# Tuning a minibinder for a Dokdonia biotin/lipoyl-containing protein

The target is a biotin/lipoyl-containing protein from Dokdonia, possibly a single domain of it.

Target sequence: MSSPNIITFKCPPGMNADDSVTVDKLTITLNQKVKKGQLLAILSSGNYEVEITAESDGIITELLIEEDQILHRNDIMWKIKTINIAN

Starting minibinder: MKKEKEKIEKQIKEIAKYFKRLAKENKKAKKKFPLKYRFFIEEGGKLVEVYEVEFYYYAYISN

In silico complex, binder last:
Amino acid sequence: MSSPNIITFKCPPGMNADDSVTVDKLTITLNQKVKKGQLLAILSSGNYEVEITAESDGIITELLIEEDQILHRNDIMWKIKTINIAN
Amino acid sequence: MKKEKEKIEKQIKEIAKYFKRLAKENKKAKKKFPLKYRFFIEEGGKLVEVYEVEFYYYAYISN
Repeated sequence: MSSPNIITFKCPPGMNADDSVTVDKLTITLNQKVKKGQLLAILSSGNYEVEITAESDGIITELLIEEDQILHRNDIMWKIKTINIAN
Repeated sequence: MKKEKEKIEKQIKEIAKYFKRLAKENKKAKKKFPLKYRFFIEEGGKLVEVYEVEFYYYAYISN
């Protein structure tokens, strides 16, 4: 079998001086299958809100955050093992 | 009235400062993951969306 890609998603920079970012919504759980385009989380900081969607089909193999958690830039949020080798 | 205008201008300046920061960080990214940002300001006690932009943010892909 070909090795799947692992996508490690890190927290983007915040608008606050300390780069803090809040997890406003978290829709995923550990080992959940996700589809391309599926909403994974909503983050906010200062004057922004960002929706994070899955770029490919995959499985959440690590989930390191929870809803309402305060994150900082480059904190690892989750890892997704992609499933895109079956044609 | 004048105080409300200053509050709006301050918020717009902070957003512009953040855009410049993201632009600098995007230059260094080896793998880019598009994120859709919505920016808002507080005007008269209400949140008003002022920008909707897509930035490529570094999402880390490993094999």

Every structure and every effect on binding described here is predicted by computer, and none has been measured.

1. Problem: Binder Y18, on the helix, hydrogen-bonds to the backbone of target P13 and touches P13, G14, M15 and Y48. Binder F33, on the first strand, rests against target F9 and E55. What do the swaps Y18F and F33Y do? Solution: Predicted affinity is about unchanged, so the starting design remains the parent sequence, the one on which the next candidate is built. F18 keeps only target P13, while Y33 adds target I7 and A54. The loss and the gain may offset each other.

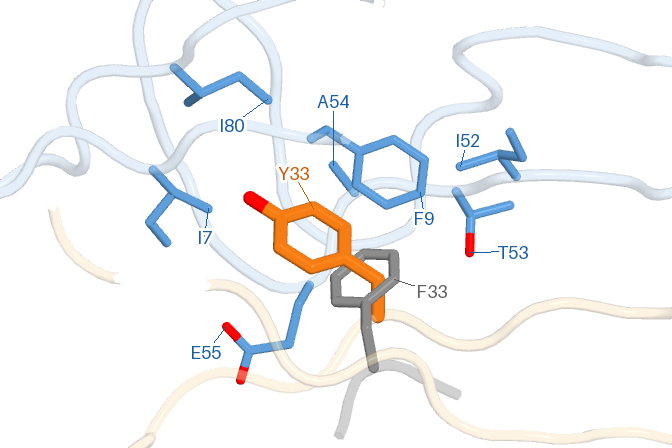
F33Y, with the old side chain in gray, the new one in orange and target residues, including I7, F9, A54 and E55, in blue. Dashes in these pictures mark polar contacts in a single prediction; some don't hold up in repeat predictions, and the text doesn't count them.

2. Problem: Binder F39 lies against target M15 and Y48, while binder F40 touches target N47 and Y48 and bonds to N47 through its backbone. How does a candidate with F39L and F40H fare? Solution: It is a poorer predicted binder and is set aside. The model cannot place it reliably on the target, so its contacts are unknown. A smaller side chain at 39 and a more polar one at 40 may cover the surface around target Y48 less well.

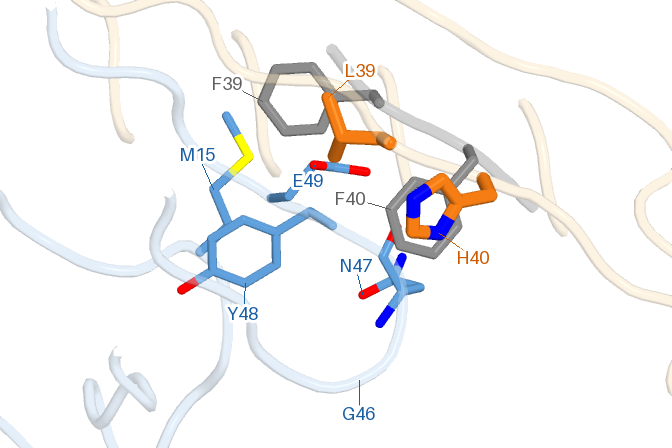
F39L and F40H, shown with target M15, N47, Y48 and E49.

3. Problem: In the binder's first strand, K32 has no consistent partner and P34 only grazes target E55. What happens with K32L and P34G? Solution: Predicted affinity increases greatly, and this candidate becomes the parent sequence. L32 meets target I7 and forms a backbone hydrogen bond with target E55, as G34 does with target T53. The backbone of binder K31 also bonds to target S56, though the bond from binder S62 to target I6 is lost. Proline has no backbone NH to donate, so removing it plausibly lets the strands pair further, while leucine offers a nonpolar partner for isoleucine. The swaps arrive together and share the credit.

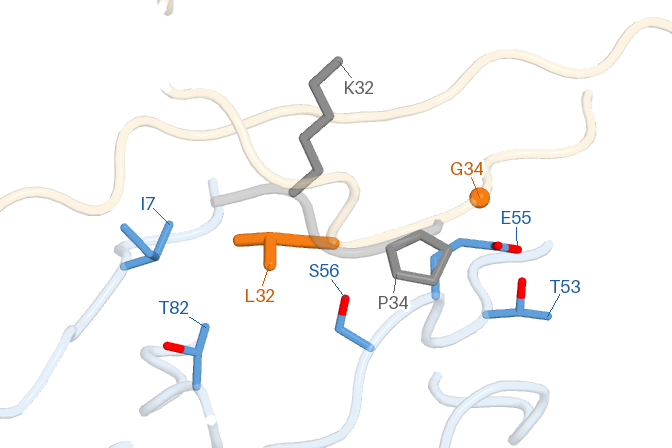
K32L and P34G near target I7, T53, E55 and S56, with the old binder superimposed on the new pose.

4. Problem: Binder I8, on the helix, touches target M15. Binder Y57, on the second strand, leans on target F9 and hydrogen-bonds to the backbone of target T8. What follows from I8L and Y57E? Solution: The modelled interface deteriorates, and neither swap is kept. L8 and E57 still reach target M15 and F9 respectively, but the T8 bond disappears, as does a salt bridge from binder K36 to target E51. A charged glutamate is probably a less suitable neighbor for a phenylalanine ring than tyrosine is.

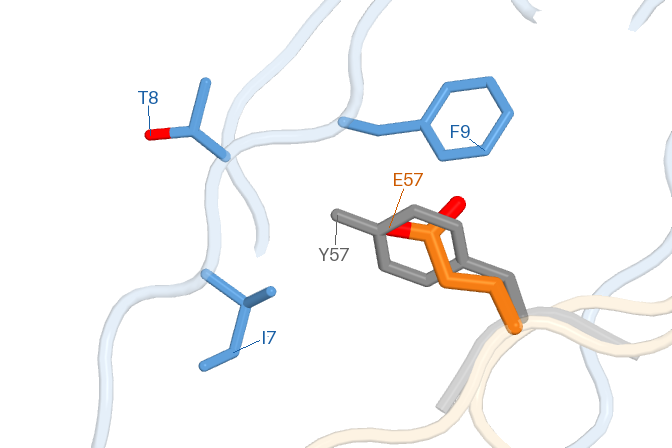
Y57E beside target I7, T8 and F9.

5. Problem: Neither L22 on the binder's helix nor E42 on its first strand keeps in contact with the target. Do L22Q and E42Y matter? Solution: Predicted affinity decreases sharply, so the parent sequence stands. Q22 still has no partner, while Y42 pairs with the backbone of target N47 and touches target E49. The salt bridge to target E51 passes from binder K36 to R38. These contacts do not explain so large a decline.

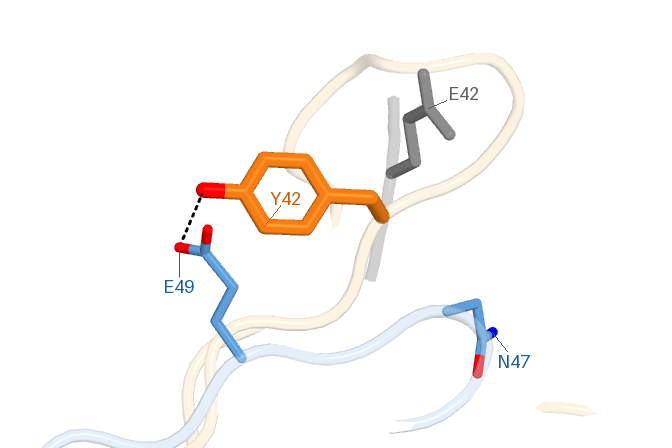
E42Y with target N47 and E49, the old binder overlaid on the new pose.

6. Problem: Binder E54, on the second strand, sits near the similarly charged target E55, and binder Y60, in a loop, just brushes target I7. What is the effect of E54Y and Y60K? Solution: Predicted affinity stays roughly level, and the parent sequence is retained. Y54 finds no lasting contact, and K60 remains at the fringe of target I7. Removing the like-charge pairing brings no evident benefit, perhaps because both positions are peripheral.

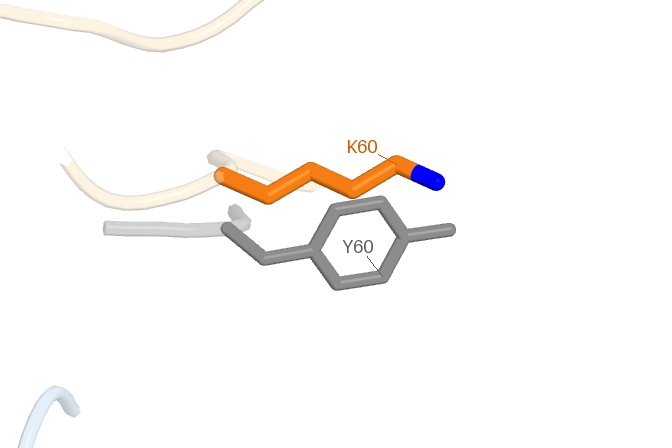
Y60K, with no target residue near enough to be drawn.

7. Problem: Binder F33 now nestles among target F9, L40, I52, W78 and I80. Binder Y37 covers target Y48 and V50 and hydrogen-bonds to the backbone of target P13. Where do F33H and Y37V lead? Solution: The candidate is a much poorer predicted binder and is dropped. H33 retains only target F9, and V37 keeps target Y48 and V50 but loses the hydrogen bond. Histidine is probably too small and polar for the hydrophobic pocket, and valine lacks tyrosine's reach and hydroxyl.

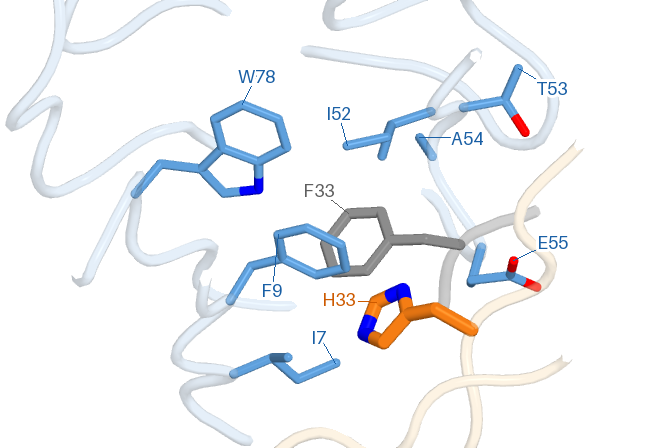
F33H among target I7, F9, I52 and W78.

8. Problem: Binder L35 sits against target P12, V50 and I52, while binder K36 holds target E51 by backbone pairing and a salt bridge. What comes of L35K and K36R? Solution: The modelled interface deteriorates severely, leaving the parent sequence in place. No dependable bound arrangement emerges. Putting lysine's charge on a nonpolar patch is a likely cause, although the arginine may contribute too.

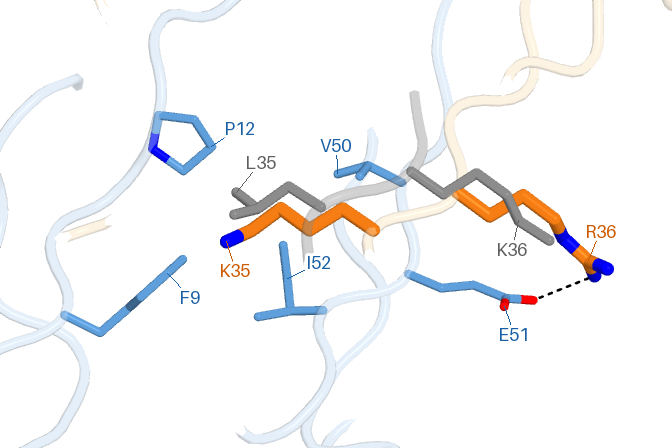
L35K and K36R, shown with target P12, V50, E51 and I52.

9. Problem: Binder L22, on the helix, and I41, on the first strand, both lack a regular target partner. How does L22Q do in combination with I41E? Solution: Predicted affinity increases, and both swaps join the parent sequence. Neither Q22 nor E41 settles against the target, so direct contacts cannot account for the gain. Since candidate 5 also carries L22Q, its decline now seems more likely to come from E42Y.

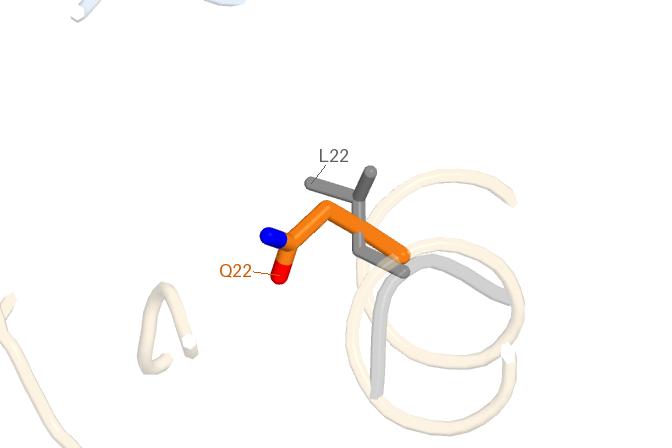
L22Q, with no target residue close enough to appear.

10. Problem: Binder F33 occupies the pocket of target F9, L40, I52, W78 and I80, and binder Y57 also touches that F9. What do F33L and Y57M bring? Solution: The result is a poorer predicted binder, which is not carried forward. M57 keeps its contact, but L33 reaches only target F9 and I52. Leucine is nonpolar like phenylalanine, so the missing contacts suggest that size and shape also matter in this pocket.

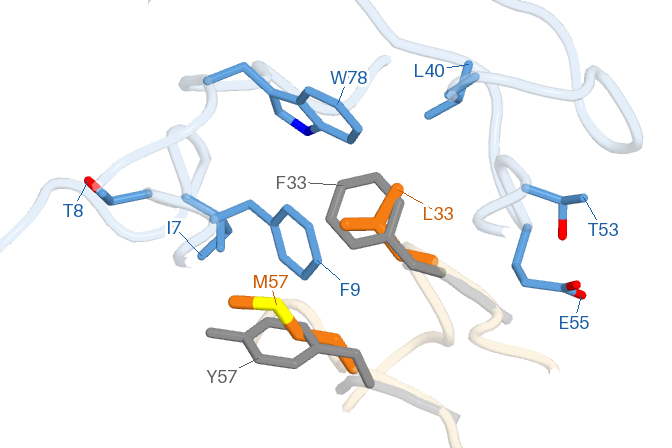
F33L and Y57M near target I7, F9, L40 and W78.

11. Problem: Binder Y37 bonds to the backbone of target P13 and lies on target Y48 and V50, while binder F39 meets target M15 and Y48. How does the design respond to Y37K and F39T? Solution: Predicted affinity decreases steeply, and the swaps are discarded. The binder's position is too uncertain to read contacts from. Trading aromatic rings for a charged chain and a small polar one probably strips away much of the packing around target Y48.

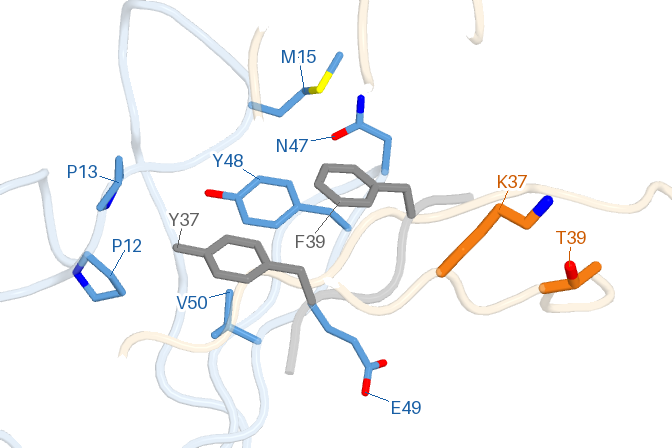
Y37K and F39T near target P13, M15, Y48 and V50, with the variant placed on the earlier design's pose.

12. Problem: Binder G34 pairs with the backbone of target T53, and binder Y37 spans target P13, Y48 and V50. What if the swaps are G34D and Y37H? Solution: The modelled interface deteriorates greatly, so the parent sequence stays. The binder shifts on the target. D34 keeps the backbone bond but brings its negative charge up against target E55, and H37 touches only target V50. Charge repulsion and the loss of tyrosine's contacts could each play a part.

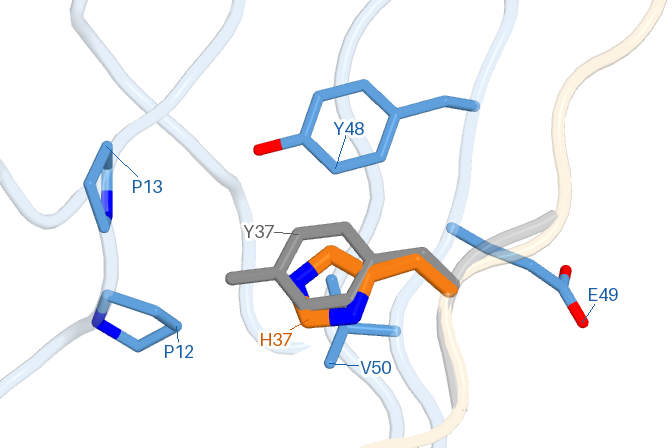
Y37H alongside target P12, P13, Y48 and V50.

13. Problem: Binder I8 now makes only glancing contact with target M15, and binder A59, on the second strand, rests on target I7. What results from I8T and A59V? Solution: This is a far poorer predicted binder, and it goes no further. T8 loses touch with the target, while V59 stays on target I7. On the helix, binder Q11 loses its bond to target G14, and binder F19 leaves target P13. The helix may be seated less well, though the size of the effect is hard to explain.

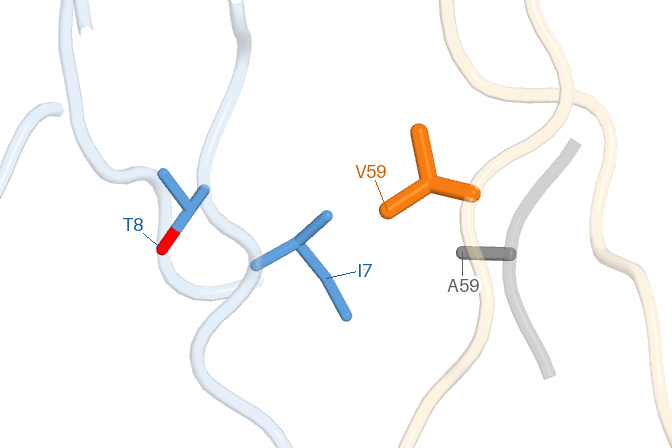
A59V next to target I7 and T8.

14. Problem: Binder L35 contacts target P12, V50 and I52, and binder S62, in the terminal loop, skims target N5. How do L35F and S62Y compare with the parent sequence? Solution: Predicted affinity decreases, and both swaps are left behind. F35 adds target F9 and the Y62 backbone bonds to target N5, but binder F19 loses target P13. The bulkier ring at 35 may crowd the nearby helix despite gaining a neighbor.

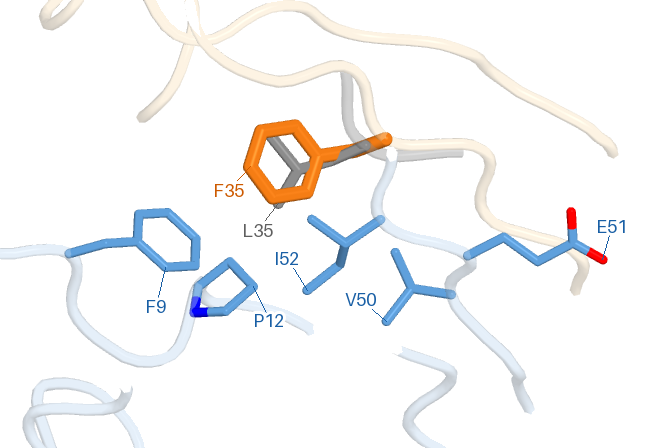
L35F among target F9, P12, V50 and I52.

15. Problem: Binder L32 touches target I7 and pairs with the backbone of target E55, while binder F33 fills the pocket beside target W78. What happens under L32R and F33Y? Solution: The modelled interface deteriorates markedly, and the candidate is rejected. R32 scarcely reaches target E55, Y33 contacts only target I7 and F9, and binder G34 loses its bond to target T53. This end of the strand appears to loosen. F33Y is also part of the neutral first candidate, so the cause may be the arginine, or a hydroxyl that becomes costly once position 33 sits in the pocket.

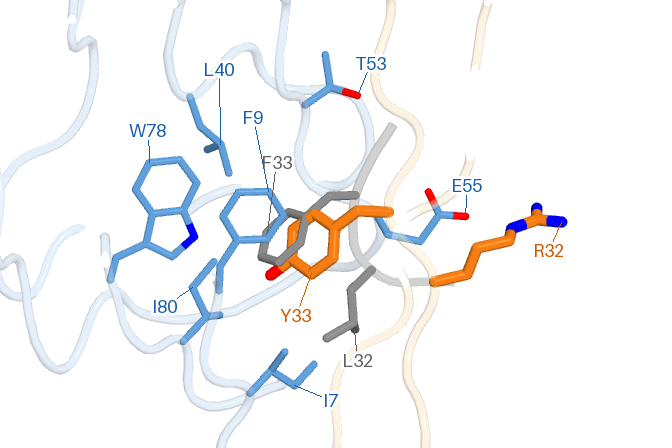
L32R and F33Y with target I7, F9, T53, E55 and W78.

16. Problem: Binder I15, on the helix, lies over target P13 and G14, and binder L47, on the second strand, lightly touches target G46. What difference do I15V and L47I make? Solution: The candidate is a poorer predicted binder, so nothing is adopted. V15 keeps the same neighbors and I47 has no stable contact. Binder Q11 moves its hydrogen bond from target G14 to N47, and binder F39 loses target M15. The shorter valine may alter how the helix rests on the target loop.

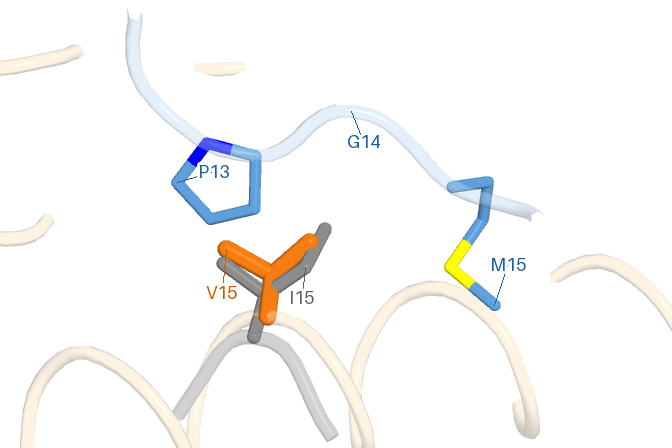
I15V against target P13, G14 and M15.

17. Problem: Binder Y18 touches target P13, and binder K36 pairs with the backbone of target E51. What is the outcome of Y18R and K36R? Solution: There is a large decrease in predicted affinity, and the parent sequence is kept. Those contacts persist, but R18 lies near the positively charged target R73, binder Q11 loses its bond to target G14, and binder L35 loses target P12. Repulsion is a plausible cause, though K36R, also present in candidate 8, cannot be ruled out.

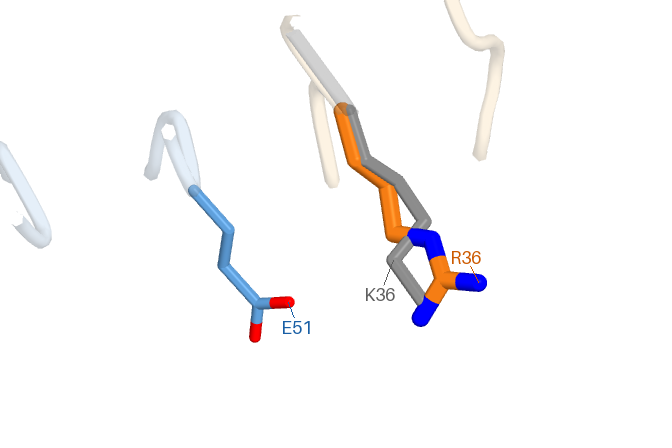
K36R beside target E51.

18. Problem: Binder L35 covers target P12, V50 and I52, while binder L47 is at the edge of target G46. How do L35Y and L47R turn out? Solution: They make a much poorer predicted binder and are not retained. Y35 adds target F9, and R47 forms a salt bridge with target E49, so the contacts alone give no explanation. As with phenylalanine, the ring at 35 may be too bulky, and burying a hydroxyl could add to the cost.

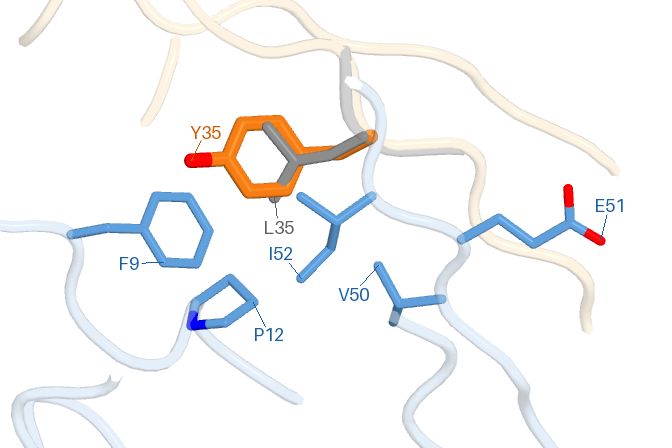
L35Y with target F9, P12, V50 and I52.

19. Problem: Binder K31 lies along target E55 and bonds through its backbone to target S56, and binder L35 rests on target P12, V50 and I52. What do K31H and L35K produce? Solution: Predicted affinity decreases heavily, and the parent sequence holds. The model finds no trustworthy placement for this binder. Candidate 8 shares L35K and behaves alike, which points toward the charge at 35, although that swap is never tested alone.

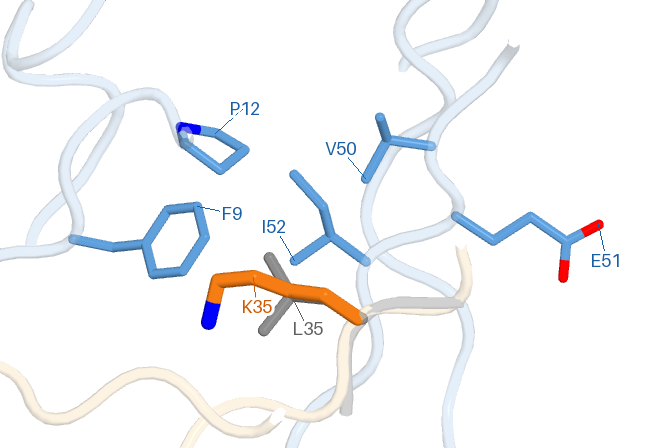
L35K near target F9, P12, V50 and I52.

The best design is candidate 9, which carries L22Q, K32L, P34G and I41E and is a far better predicted binder than the starting design.

Final sequence: MKKEKEKIEKQIKEIAKYFKRQAKENKKAKKLFGLKYRFFEEEGGKLVEVYEVEFYYYAYISN

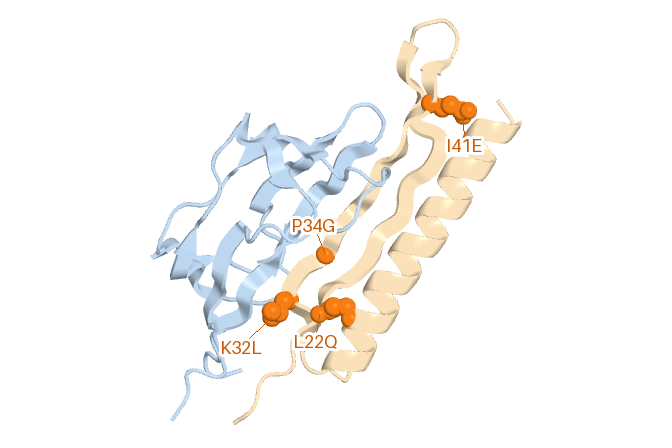
The final complex, with the target in pale blue, the binder in pale orange and the side chains that differ from the start as orange spheres.

For this target, the predictions favor a binder strand that pairs along the target's own, with binder positions 32, 34, 36, 38 and 40 bonding to the backbones of target E55, T53, E51, E49 and N47. The largest predicted gain comes when leucine at 32 and glycine at 34 together extend that pairing.

Between those positions, the models prefer well-fitted hydrophobic side chains. Phenylalanine at 33 fills the target's F9, L40, I52, W78 and I80 pocket, and leucine at 35 suits target P12, V50 and I52. Tyrosine at 37 supplies both a ring and a hydrogen bond to target P13, and binder F39 and F40 join it around target Y48. On the helix, binder Q11, I15, Y18 and F19 cover the target loop from P13 to M15.

The predictions argue against lysine or an aromatic ring at binder position 35, smaller side chains at 33, 37 and 39, and like charges at 34 or 18, near target E55 and R73. Because the swaps come in pairs, these preferences remain inferences. Extra contacts alone are an unreliable guide: several candidates gain them and still lose predicted affinity, while L22Q with I41E raises it without any.